What a binder needs to hold a HicB antitoxin

The target is a HicB family antitoxin from a Tissierellia bacterium, the half of a toxin-antitoxin pair that keeps its partner toxin in check. The sequence used may be only one domain of it.

Target sequence: MKNRYIYPAIIKIVDEIYDVSFPDLNNCFTFGENLEDALDSANDVLSLCLYDMEKDDKNIPDASMLQDLNLDEDESVAWINVWMVPVRDKMENRSIKKTVTIPKWINDIGVENNLNFSQILQAAIKEKFDINTRN

The binder is a 75-residue miniprotein, built largely from strands joined by loops.

Starting design: MRLVNVTVTHDGKEYDLEIDLDDPDNKSFNLDPDADLVALSATVEIEGKRYRLFGHRYRTADGEYDDFVRLRELN

Modelled complex:
């Protein structure tokens, strides 16, 4: 697993929006409202796509070389560099949304007593595994 | 009206923001019409300051959605 990746991003301006795509990666695209925002968004989405591929043990394609890119006249290329260590740290410590189904009578007890279901769930998991630390 | 909720962490606090994708100030980009994958931008207010929010909604492995959000302070 590599800590640093560099991929070409194709930038095209459509109706004053900077469209960004990564030809080497599936479903890796974003946009910006100016060049600075587009490059920042490109870094963000590349980080997310690579993290997702790492989590799924997918084969991460090699980056195309400039000579292998078929750019249209209105397209530009930017080389986006990603340092994955802080990305993994941020993603592993983030809060996530979890959808659960519980019996109505249990839900009604929680609602009527103004319980914080998220805190109850976290506490139950920590107790089950003898975890007394935060984070 | 197309409303999305985005959770943002700012200065160690979480905020749940409702963004109307049909508001002309807001932009969104859905490159996969068969999935609810959205890149969006919107102006939001957090504790009296205005920010341009850039969000990427992606599908997690368990079929849920999560948001990766960046803020740029306005003014």
């Amino acid at each position: 697993m590599k800590n640093r990746y560099i991929y070409p991003a194709i930038i095209k301006i459509v109706d004053e929006i900077y469209d960004v795509s990564f030809p080497d990666l599936n479903n890796c695209f974003t946009f910006g409202e100016n060049l600075e925002d587009a490059l920042d968004s490109a870094n963000d989405v590349l980080s997310l796509c690579l993290y997702d591929m790492e989590k799924d043990d997918k084969n991460i394609p090699d980056a195309s070389m400039l000579q292998d890119l078929n750019l249209d006249e209105d397209e530009s290329v930017a080389w986006i560099n990603v340092w994955m260590v802080p990305v993994r740290d941020k993603m592993e410590n983030r809060s996530i949304k979890k959808t659960v189904t519980i019996p109505k009578w249990i839900n009604d007890i929680g609602v009527e007593n103004n319980l914080n279901f998220s805190q109850i769930l976290q506490a139950a998991i920590k107790e089950k595994f003898d975890i007394n630390t935060r984070n | 009206m197309r409303l999305v909720n985005v959770t943002v962490t700012h200065d160690g606090k979480e905020y749940d923001l409702e963004i109307d994708l049909d508001d002309p100030d807001n932009k969104s980009f859905n490159l996969d019409p068969d999935a609810d994958l959205v890149a969006l931008s919107a102006t939001v207010e957090i504790e009296g300051k205005r920010y341009r929010l850039f969000g990427h909604r992606y599908r997690t492995a368990d079929g849920e959605y999560d948001d990766f959000v960046r803020l740029r302070e306005l003014n």

How does this starting design sit on the target? The model can't say with confidence: no reliable pose emerges, so none of its side chains can be given a trusted partner. The target does offer varied chemistry, with a helix carrying several aspartates, a strand with neighboring phenylalanines, and a lysine and methionine side by side on another helix. Every structure here is modelled, and whether a change helps, hurts or leaves binding alone was also judged by computation, not measured. Each variant below is compared with the current lead, the best design up to that point.

Classify the effect of histidine in place of Arg70 on interface affinity: enhancing, neutral or detrimental? Detrimental, probably, by the model's estimate, so the lead stays. Arg70 is on the binder's fifth strand. Neither version has a trustworthy pose, so contacts can't explain the result. One possible factor is the loss of arginine's full positive charge, since the target has many acidic residues.

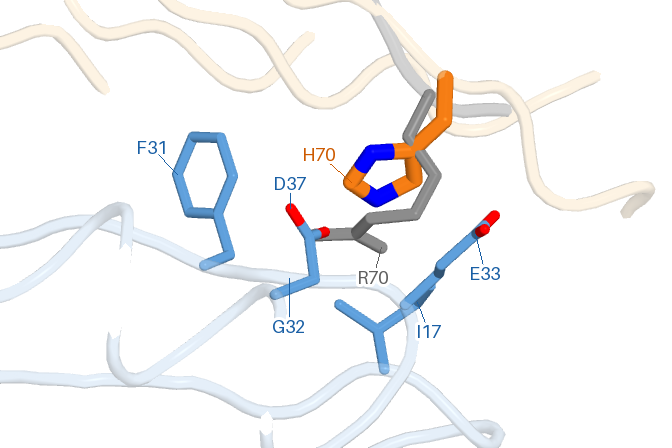
Histidine in place of Arg70, with the old binder laid onto the new pose; old side chain gray, new one orange, and target residues, including Phe31, Glu33 and Asp37, blue. Dashes in these pictures mark polar contacts in a single prediction; the description keeps to bonds found in a majority of the models.

Briefly: tyrosine in place of His56 together with leucine in place of Phe68, and binding? No effect is predicted, and the lead is kept. His56 is on the fourth strand and Phe68 on the fifth. With no reliable pose before or after, the model can't show whether both mutations are harmless or whether one offsets the other.

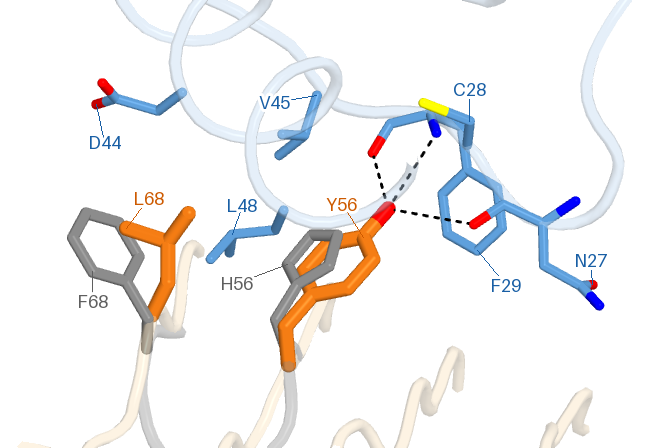
Tyrosine in place of His56 and leucine in place of Phe68, near target residues including Phe29, Asp44 and Leu48, with the old binder laid onto the new pose.

True or false: compared with the current lead, serine in place of Lys27 changes binding very little. False; binding is predicted to deteriorate, and the mutation is dropped. Lys27 sits in a loop. Serine is shorter and uncharged, so lost reach or charge may matter, but no dependable contact is modelled for either residue.

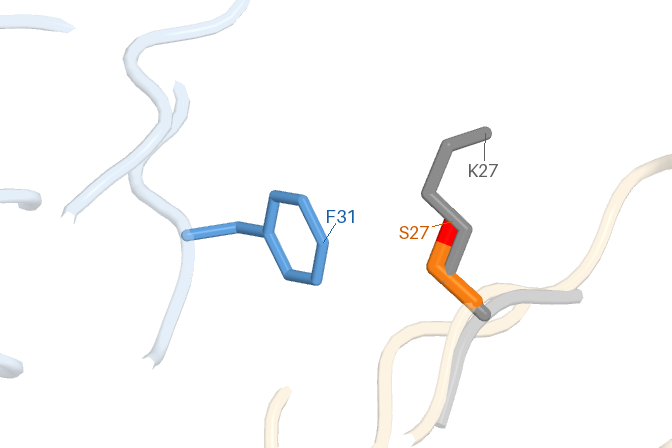
Serine in place of Lys27, near target Phe31, with the old binder laid onto the new pose.

Classify the effect of proline in place of the binder's Phe29 on interface affinity: enhancing, neutral or detrimental? Neutral, according to the prediction, so the lead doesn't change. This is another loop position. Proline is modelled against the target's Phe31, while the phenylalanine it replaces has no confident placement. Proline's small nonpolar ring can plausibly sit beside an aromatic, but that contact brings no predicted gain.

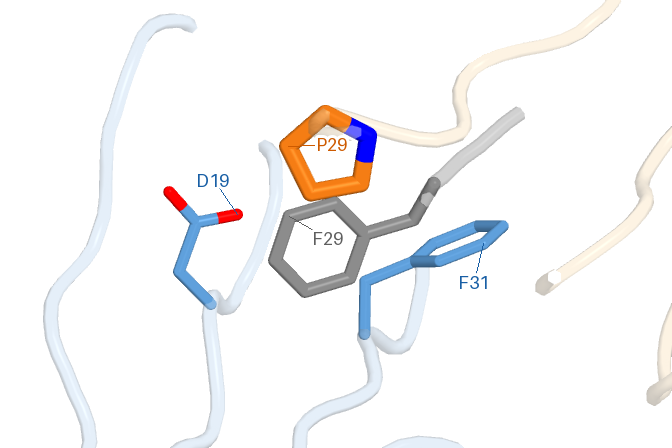
Proline in place of the binder's Phe29, near target Asp19 and Phe31, with the old binder laid onto the new pose.

Briefly: leucine in place of Glu64, and binding? The mutation is expected to impair it, and the lead stays. Glu64 is at the start of the fifth strand. No reliable contact is seen with either side chain, so the interface doesn't explain the drop. Perhaps an exposed greasy residue simply suits this spot less than a charged one.

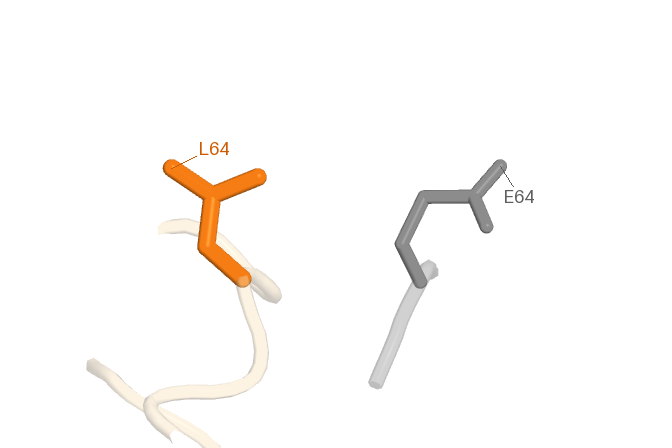
Leucine in place of Glu64, with the old binder laid onto the new pose and no target residue close enough to be drawn.

True or false: compared with the current lead, serine in place of Ala39 together with tryptophan in place of Tyr65 changes binding very little. False; binding is predicted to improve by a large margin, and this pair becomes the current lead. A confident pose now appears. Ser39, on the third strand, hydrogen-bonds to the target's Thr30 and rests against its Phe31. Serine's polarity suits a threonine neighbor, whereas alanine could offer no side-chain hydrogen bond. Trp65 makes no lasting contact with the target, but the two mutations were never separated, so the gain can't be assigned to either.

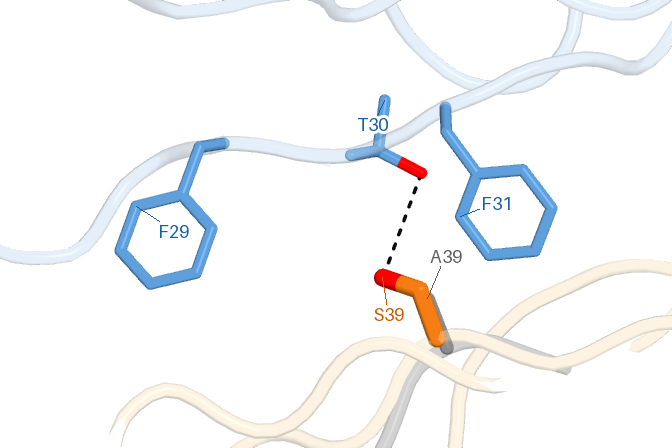
Serine in place of Ala39, near target Phe29, Thr30 and Phe31.

Classify the effect of leucine in place of the binder's Phe29 on interface affinity: enhancing, neutral or detrimental? Enhancing, the model predicts, and leucine is carried forward. In the lead, the binder's Phe29 lies against the target's own Phe29 and Phe31. Leu29 keeps both neighbors and adds Thr30. A smaller, still greasy side chain may simply fit better among these residues.

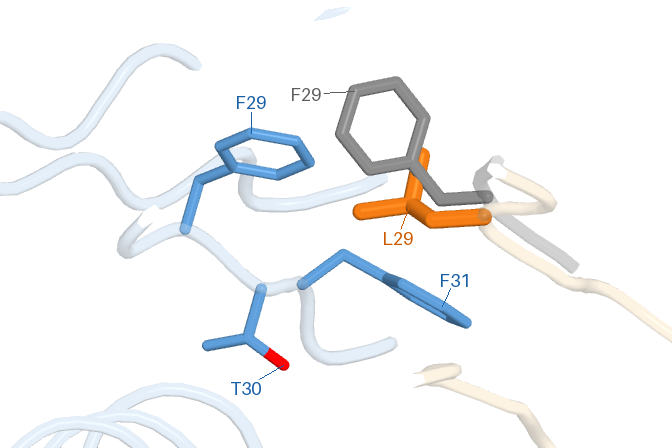
Leucine in place of the binder's Phe29, near target Phe29, Thr30 and Phe31.

Briefly: tyrosine in place of Arg70 together with tyrosine in place of Arg72, and binding? The pair is predicted to impair it severely, so both arginines stay. In the lead, Arg70 forms a salt bridge with the target's Asp44 and lies along Asp40, while Arg72 pairs with Asp37. Tyrosine is neutral and can't replace those salt bridges, a likely reason the confident pose disappears. How the harm divides between the two positions is unknown.

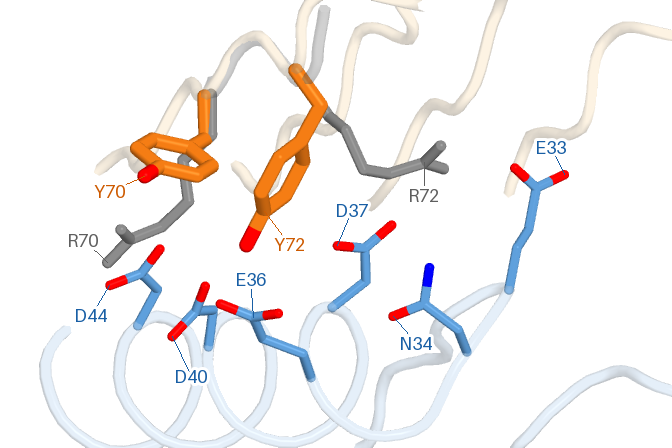
Tyrosine in place of Arg70 and of Arg72, near target residues including Asp37, Asp40 and Asp44, with the variant laid onto the earlier design's pose.

True or false: compared with the current lead, phenylalanine in place of Tyr58 changes binding very little. False; binding is predicted to deteriorate sharply, and the lead keeps its tyrosine. On the fourth strand, Tyr58 hydrogen-bonds to the target's Asp52 and Lys55 and touches Met91. Phenylalanine lacks the hydroxyl, so in this version of the binder the loss of polar contacts may be costly. No reliable pose remains.

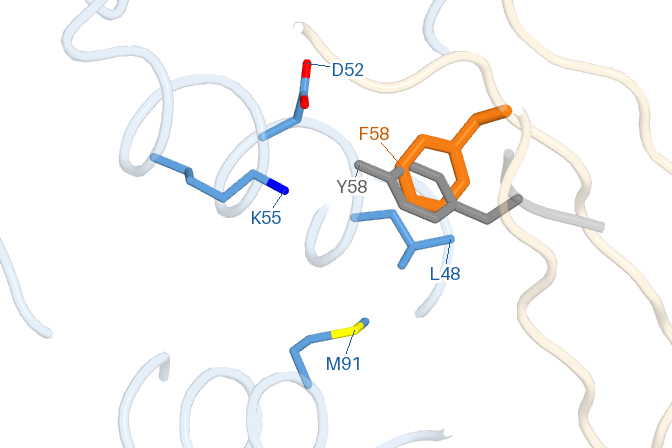
Phenylalanine in place of Tyr58, near target Leu48, Asp52, Lys55 and Met91.

Classify the effect of tyrosine in place of Phe54 on interface affinity: enhancing, neutral or detrimental? Strongly detrimental, by prediction, so the mutation isn't kept. Phe54, also on the fourth strand, rests against the target's Asp37. Tyr54 finds no stable partner, and the binder shifts. Elsewhere, Leu29 loses Thr30, Leu37 loses Val45, and Asp62 loses its salt bridge with Lys98. The extra hydroxyl may be hard to accommodate here.

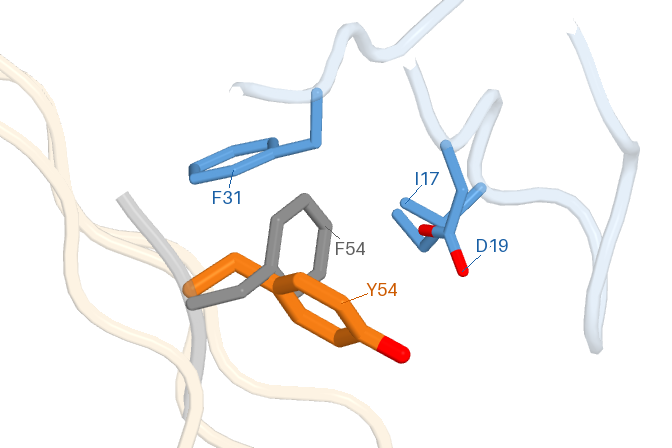
Tyrosine in place of Phe54, near target Ile17, Asp19 and Phe31, with the old binder laid onto the new pose.

Briefly: tyrosine in place of Phe68 together with tyrosine in place of Arg72, and binding? The computed answer is a large loss, and the lead stands. Phe68 nestles against the target's Leu48, Met91 and Arg94, while Arg72 holds Asp37 through a salt bridge. Both sets of contacts vanish with the confident pose. Losing Arg72's charge is a plausible contributor, but the pair doesn't reveal what tyrosine at 68 does alone.

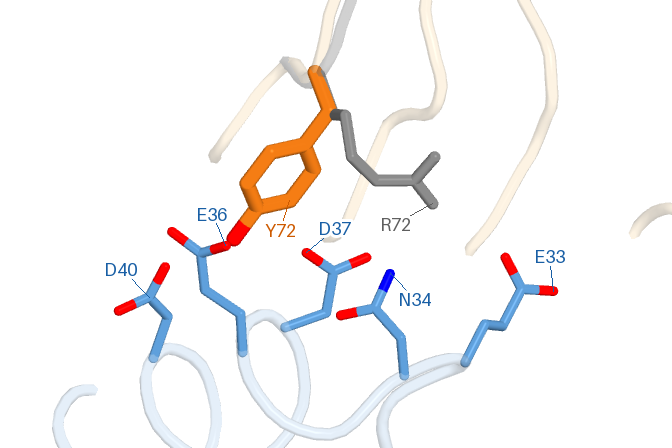
Tyrosine in place of Arg72, near target residues including Glu33, Asp37 and Asp40, with the variant laid onto the earlier design's pose.

True or false: compared with the current lead, tryptophan in place of Phe68 changes binding very little. False; binding is predicted to become far worse, and Phe68 remains. Trp68 trades Leu48, Met91 and Arg94 for Asp44, which it touches and hydrogen-bonds. The binder shifts, gaining contacts from Phe54 to Phe31 and from Tyr58 to Leu48, but losing others made by His56, Tyr58 and Asp62. Tryptophan's bulk may be too much for this spot.

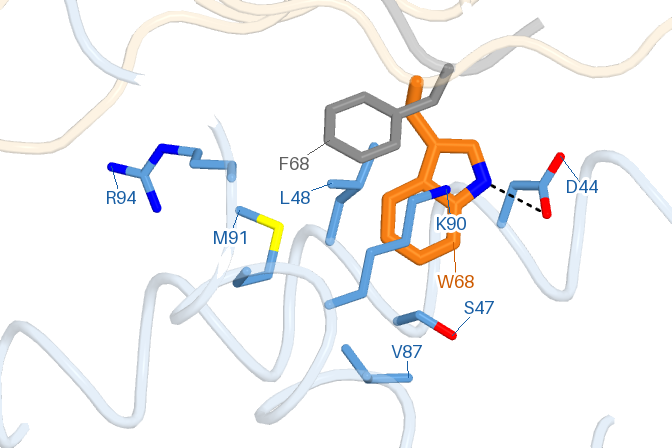
Tryptophan in place of Phe68, near target residues including Asp44, Leu48, Met91 and Arg94.

Classify the effect of aspartate in place of Leu37 on interface affinity: enhancing, neutral or detrimental? Detrimental, and by a wide margin in the model's judgment, so leucine stays. Leu37, on the third strand, lies against the target's Val45. Asp37 of the binder has no stable contact, plausibly because a charged group is a poor match for valine. The pose moves too, and new contacts, including a salt bridge between Arg70 and the target's Asp40, don't rescue the prediction.

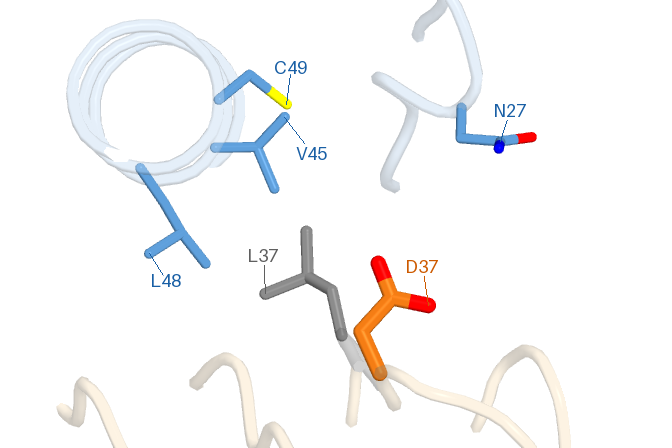
Aspartate in place of the binder's Leu37, near target Asn27, Val45, Leu48 and Cys49.

Briefly: phenylalanine in place of Tyr58 together with tyrosine in place of Asp67, and binding? The pair is predicted to improve it, and both mutations are carried into the current lead. Phe58 gives up the hydrogen bonds to Asp52 and Lys55 but now lies against Leu48, Lys90 and Met91, a setting where a purely nonpolar ring may fit. Tyr67's backbone hydrogen-bonds to Lys90, where Asp67 had only a marginal contact with Arg94. The binder shifts, and Thr9, Gly12 and Lys13 pick up contacts with Gln119, Asn116 and Leu115. Phenylalanine at 58 was predicted to be harmful alone, so context matters; tyrosine at 67 hasn't been tested alone.

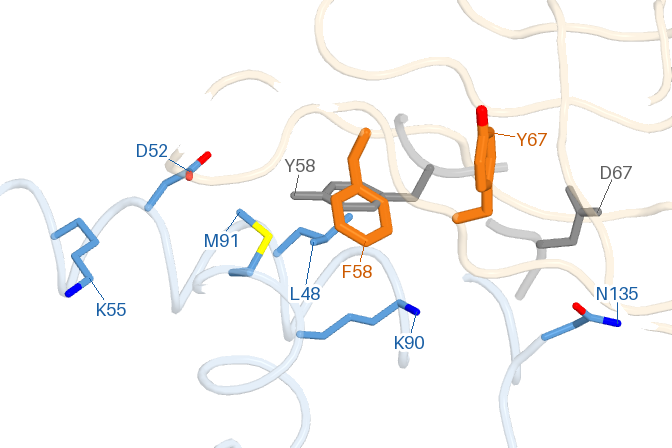
Phenylalanine in place of Tyr58 and tyrosine in place of Asp67, near target residues including Leu48, Asp52, Lys90 and Met91.

True or false: compared with the current lead, isoleucine in place of Leu29 changes binding very little. False; binding is predicted to deteriorate greatly, and leucine is retained. Leu29 touches the target's Phe29, Thr30 and Phe31; with isoleucine, no reliable pose remains. The two side chains are equally greasy and equal in size, so the difference may lie in their shape.

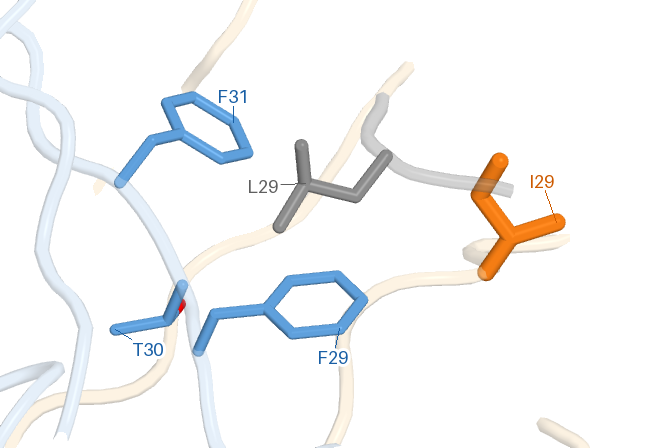
Isoleucine in place of Leu29, near target Phe29, Thr30 and Phe31, with the variant laid onto the earlier design's pose.

Classify the effect of tyrosine in place of Phe54 on interface affinity, now in the shifted lead: enhancing, neutral or detrimental? Again strongly detrimental, the model predicts, so Phe54 stays. It now touches the target's Phe31, Gly32, Asp37 and Ser41, more neighbors than before. With tyrosine, the confident pose is lost. As before, an added polar hydroxyl may fit this packed spot poorly.

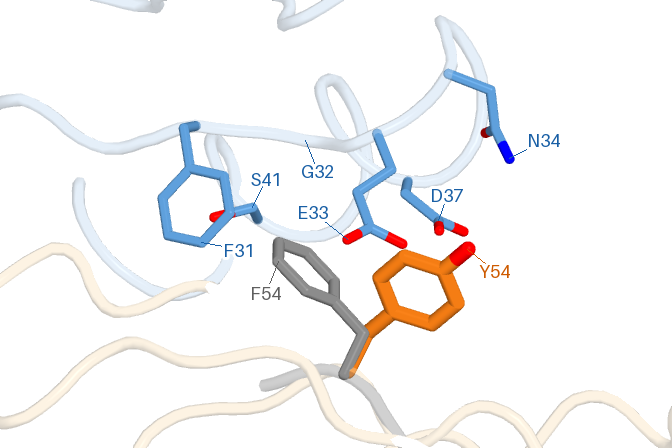
Tyrosine in place of Phe54, near target residues including Phe31, Gly32, Asp37 and Ser41, with the variant laid onto the earlier design's pose.

Briefly: aspartate in place of Glu14 together with aspartate in place of Leu40, and binding? A severe loss is predicted, and the lead is unchanged. Glu14, on the second strand, hydrogen-bonds to the target's Asn116; Leu40, on the third, only grazes Phe31. Aspartate is shorter than glutamate, and at 40 it puts a charge where a greasy side chain was. Either change could contribute, but the pair doesn't separate them.

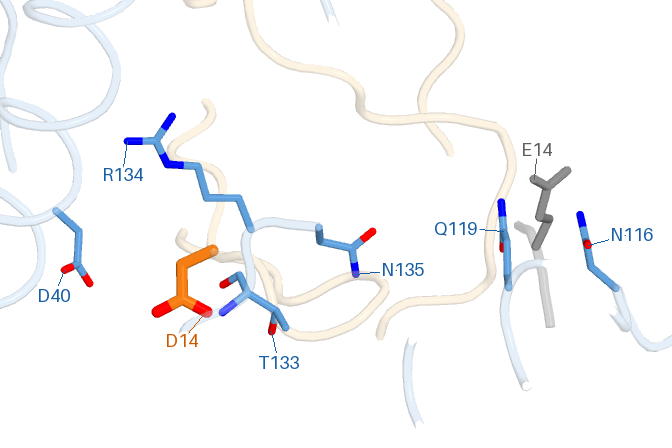
Aspartate in place of Glu14, near target residues including Asn116, Gln119 and Arg134, with the variant laid onto the earlier design's pose.

True or false: compared with the current lead, tyrosine in place of Phe54 together with isoleucine in place of Val69 changes binding very little. True, as far as the model can tell, and the lead is kept. Tyr54 leaves Phe31, Gly32 and Ser41 but lies against Asp37 and Asp40 and hydrogen-bonds to both, which may offset the loss. Ile69 has no stable contact, and Val69 had only a faint one with Arg134 and Asn135. Why tyrosine is tolerated in this pairing isn't clear from the contacts.

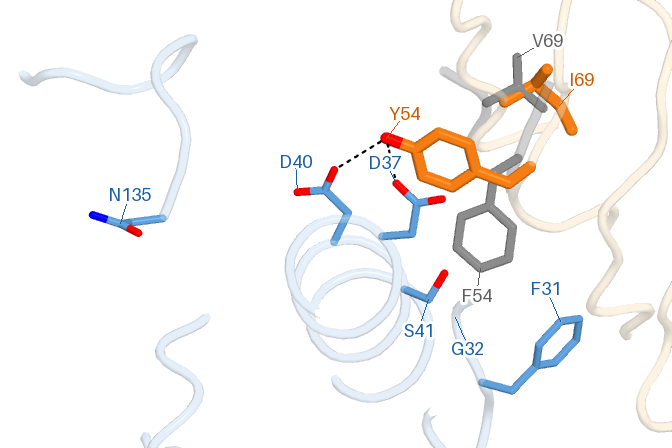
Tyrosine in place of Phe54 and isoleucine in place of Val69, near target residues including Phe31, Asp37, Asp40 and Asn135.

The overall best is therefore the lead that carries Leu29, Ser39, Phe58, Trp65 and Tyr67. It is predicted to bind far better than the starting design, through a confidently modelled interface.

Final design: MRLVNVTVTHDGKEYDLEIDLDDPDNKSLNLDPDADLVSLSATVEIEGKRYRLFGHRFRTADGEWDYFVRLRELN

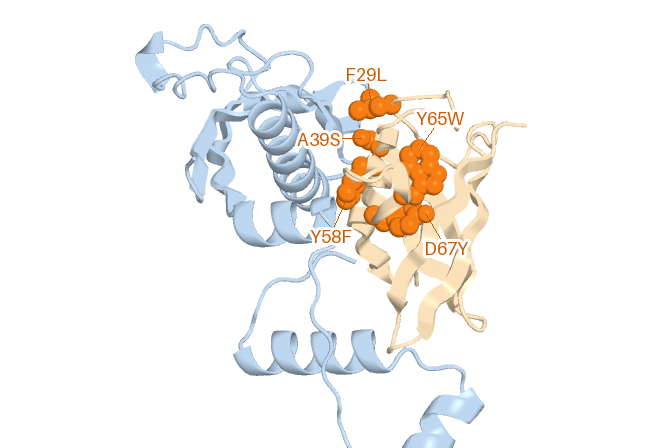
The whole final complex, with the target in pale blue, the binder in pale orange, and the side chains that differ from the start as orange spheres.

So what does this target want from a binder? The predictions favor positive charge facing its acidic helix: Arg70 pairs with Asp40 and Asp44, and Arg72 with Asp37. Replacing both with tyrosine is predicted to be very costly, though their separate shares are unknown. Nearby, Arg52 pairs with Glu33.

They also favor well-fitted nonpolar side chains. Leucine suits position 29, beside the target's Phe29, Thr30 and Phe31, better than phenylalanine or isoleucine. Phenylalanine suits 54, where tyrosine alone does badly in two different leads, though it is tolerated alongside isoleucine at 69. Phenylalanine also looks best kept at 68, near Leu48 and Lys90: tryptophan is predicted to do much worse, while the tyrosine and leucine results came with other mutations. At 58, phenylalanine is favored only together with Tyr67.

Polar contacts complete the interface. Ser39 arrived with a large predicted gain shared with Trp65, and His56 hydrogen-bonds to Thr30, Ser41 and Asp44. At the far edge, Glu14 reaches Asn116.

What to avoid, on these predictions, is aspartate at 37, neutral replacements for the paired arginines, and extra bulk at 68. Serine at 27 and leucine at 64 also look unfavorable, though both were judged before a confident pose existed. The broader lesson is to retest a mutation when its surroundings change, as positions 54 and 58 both show.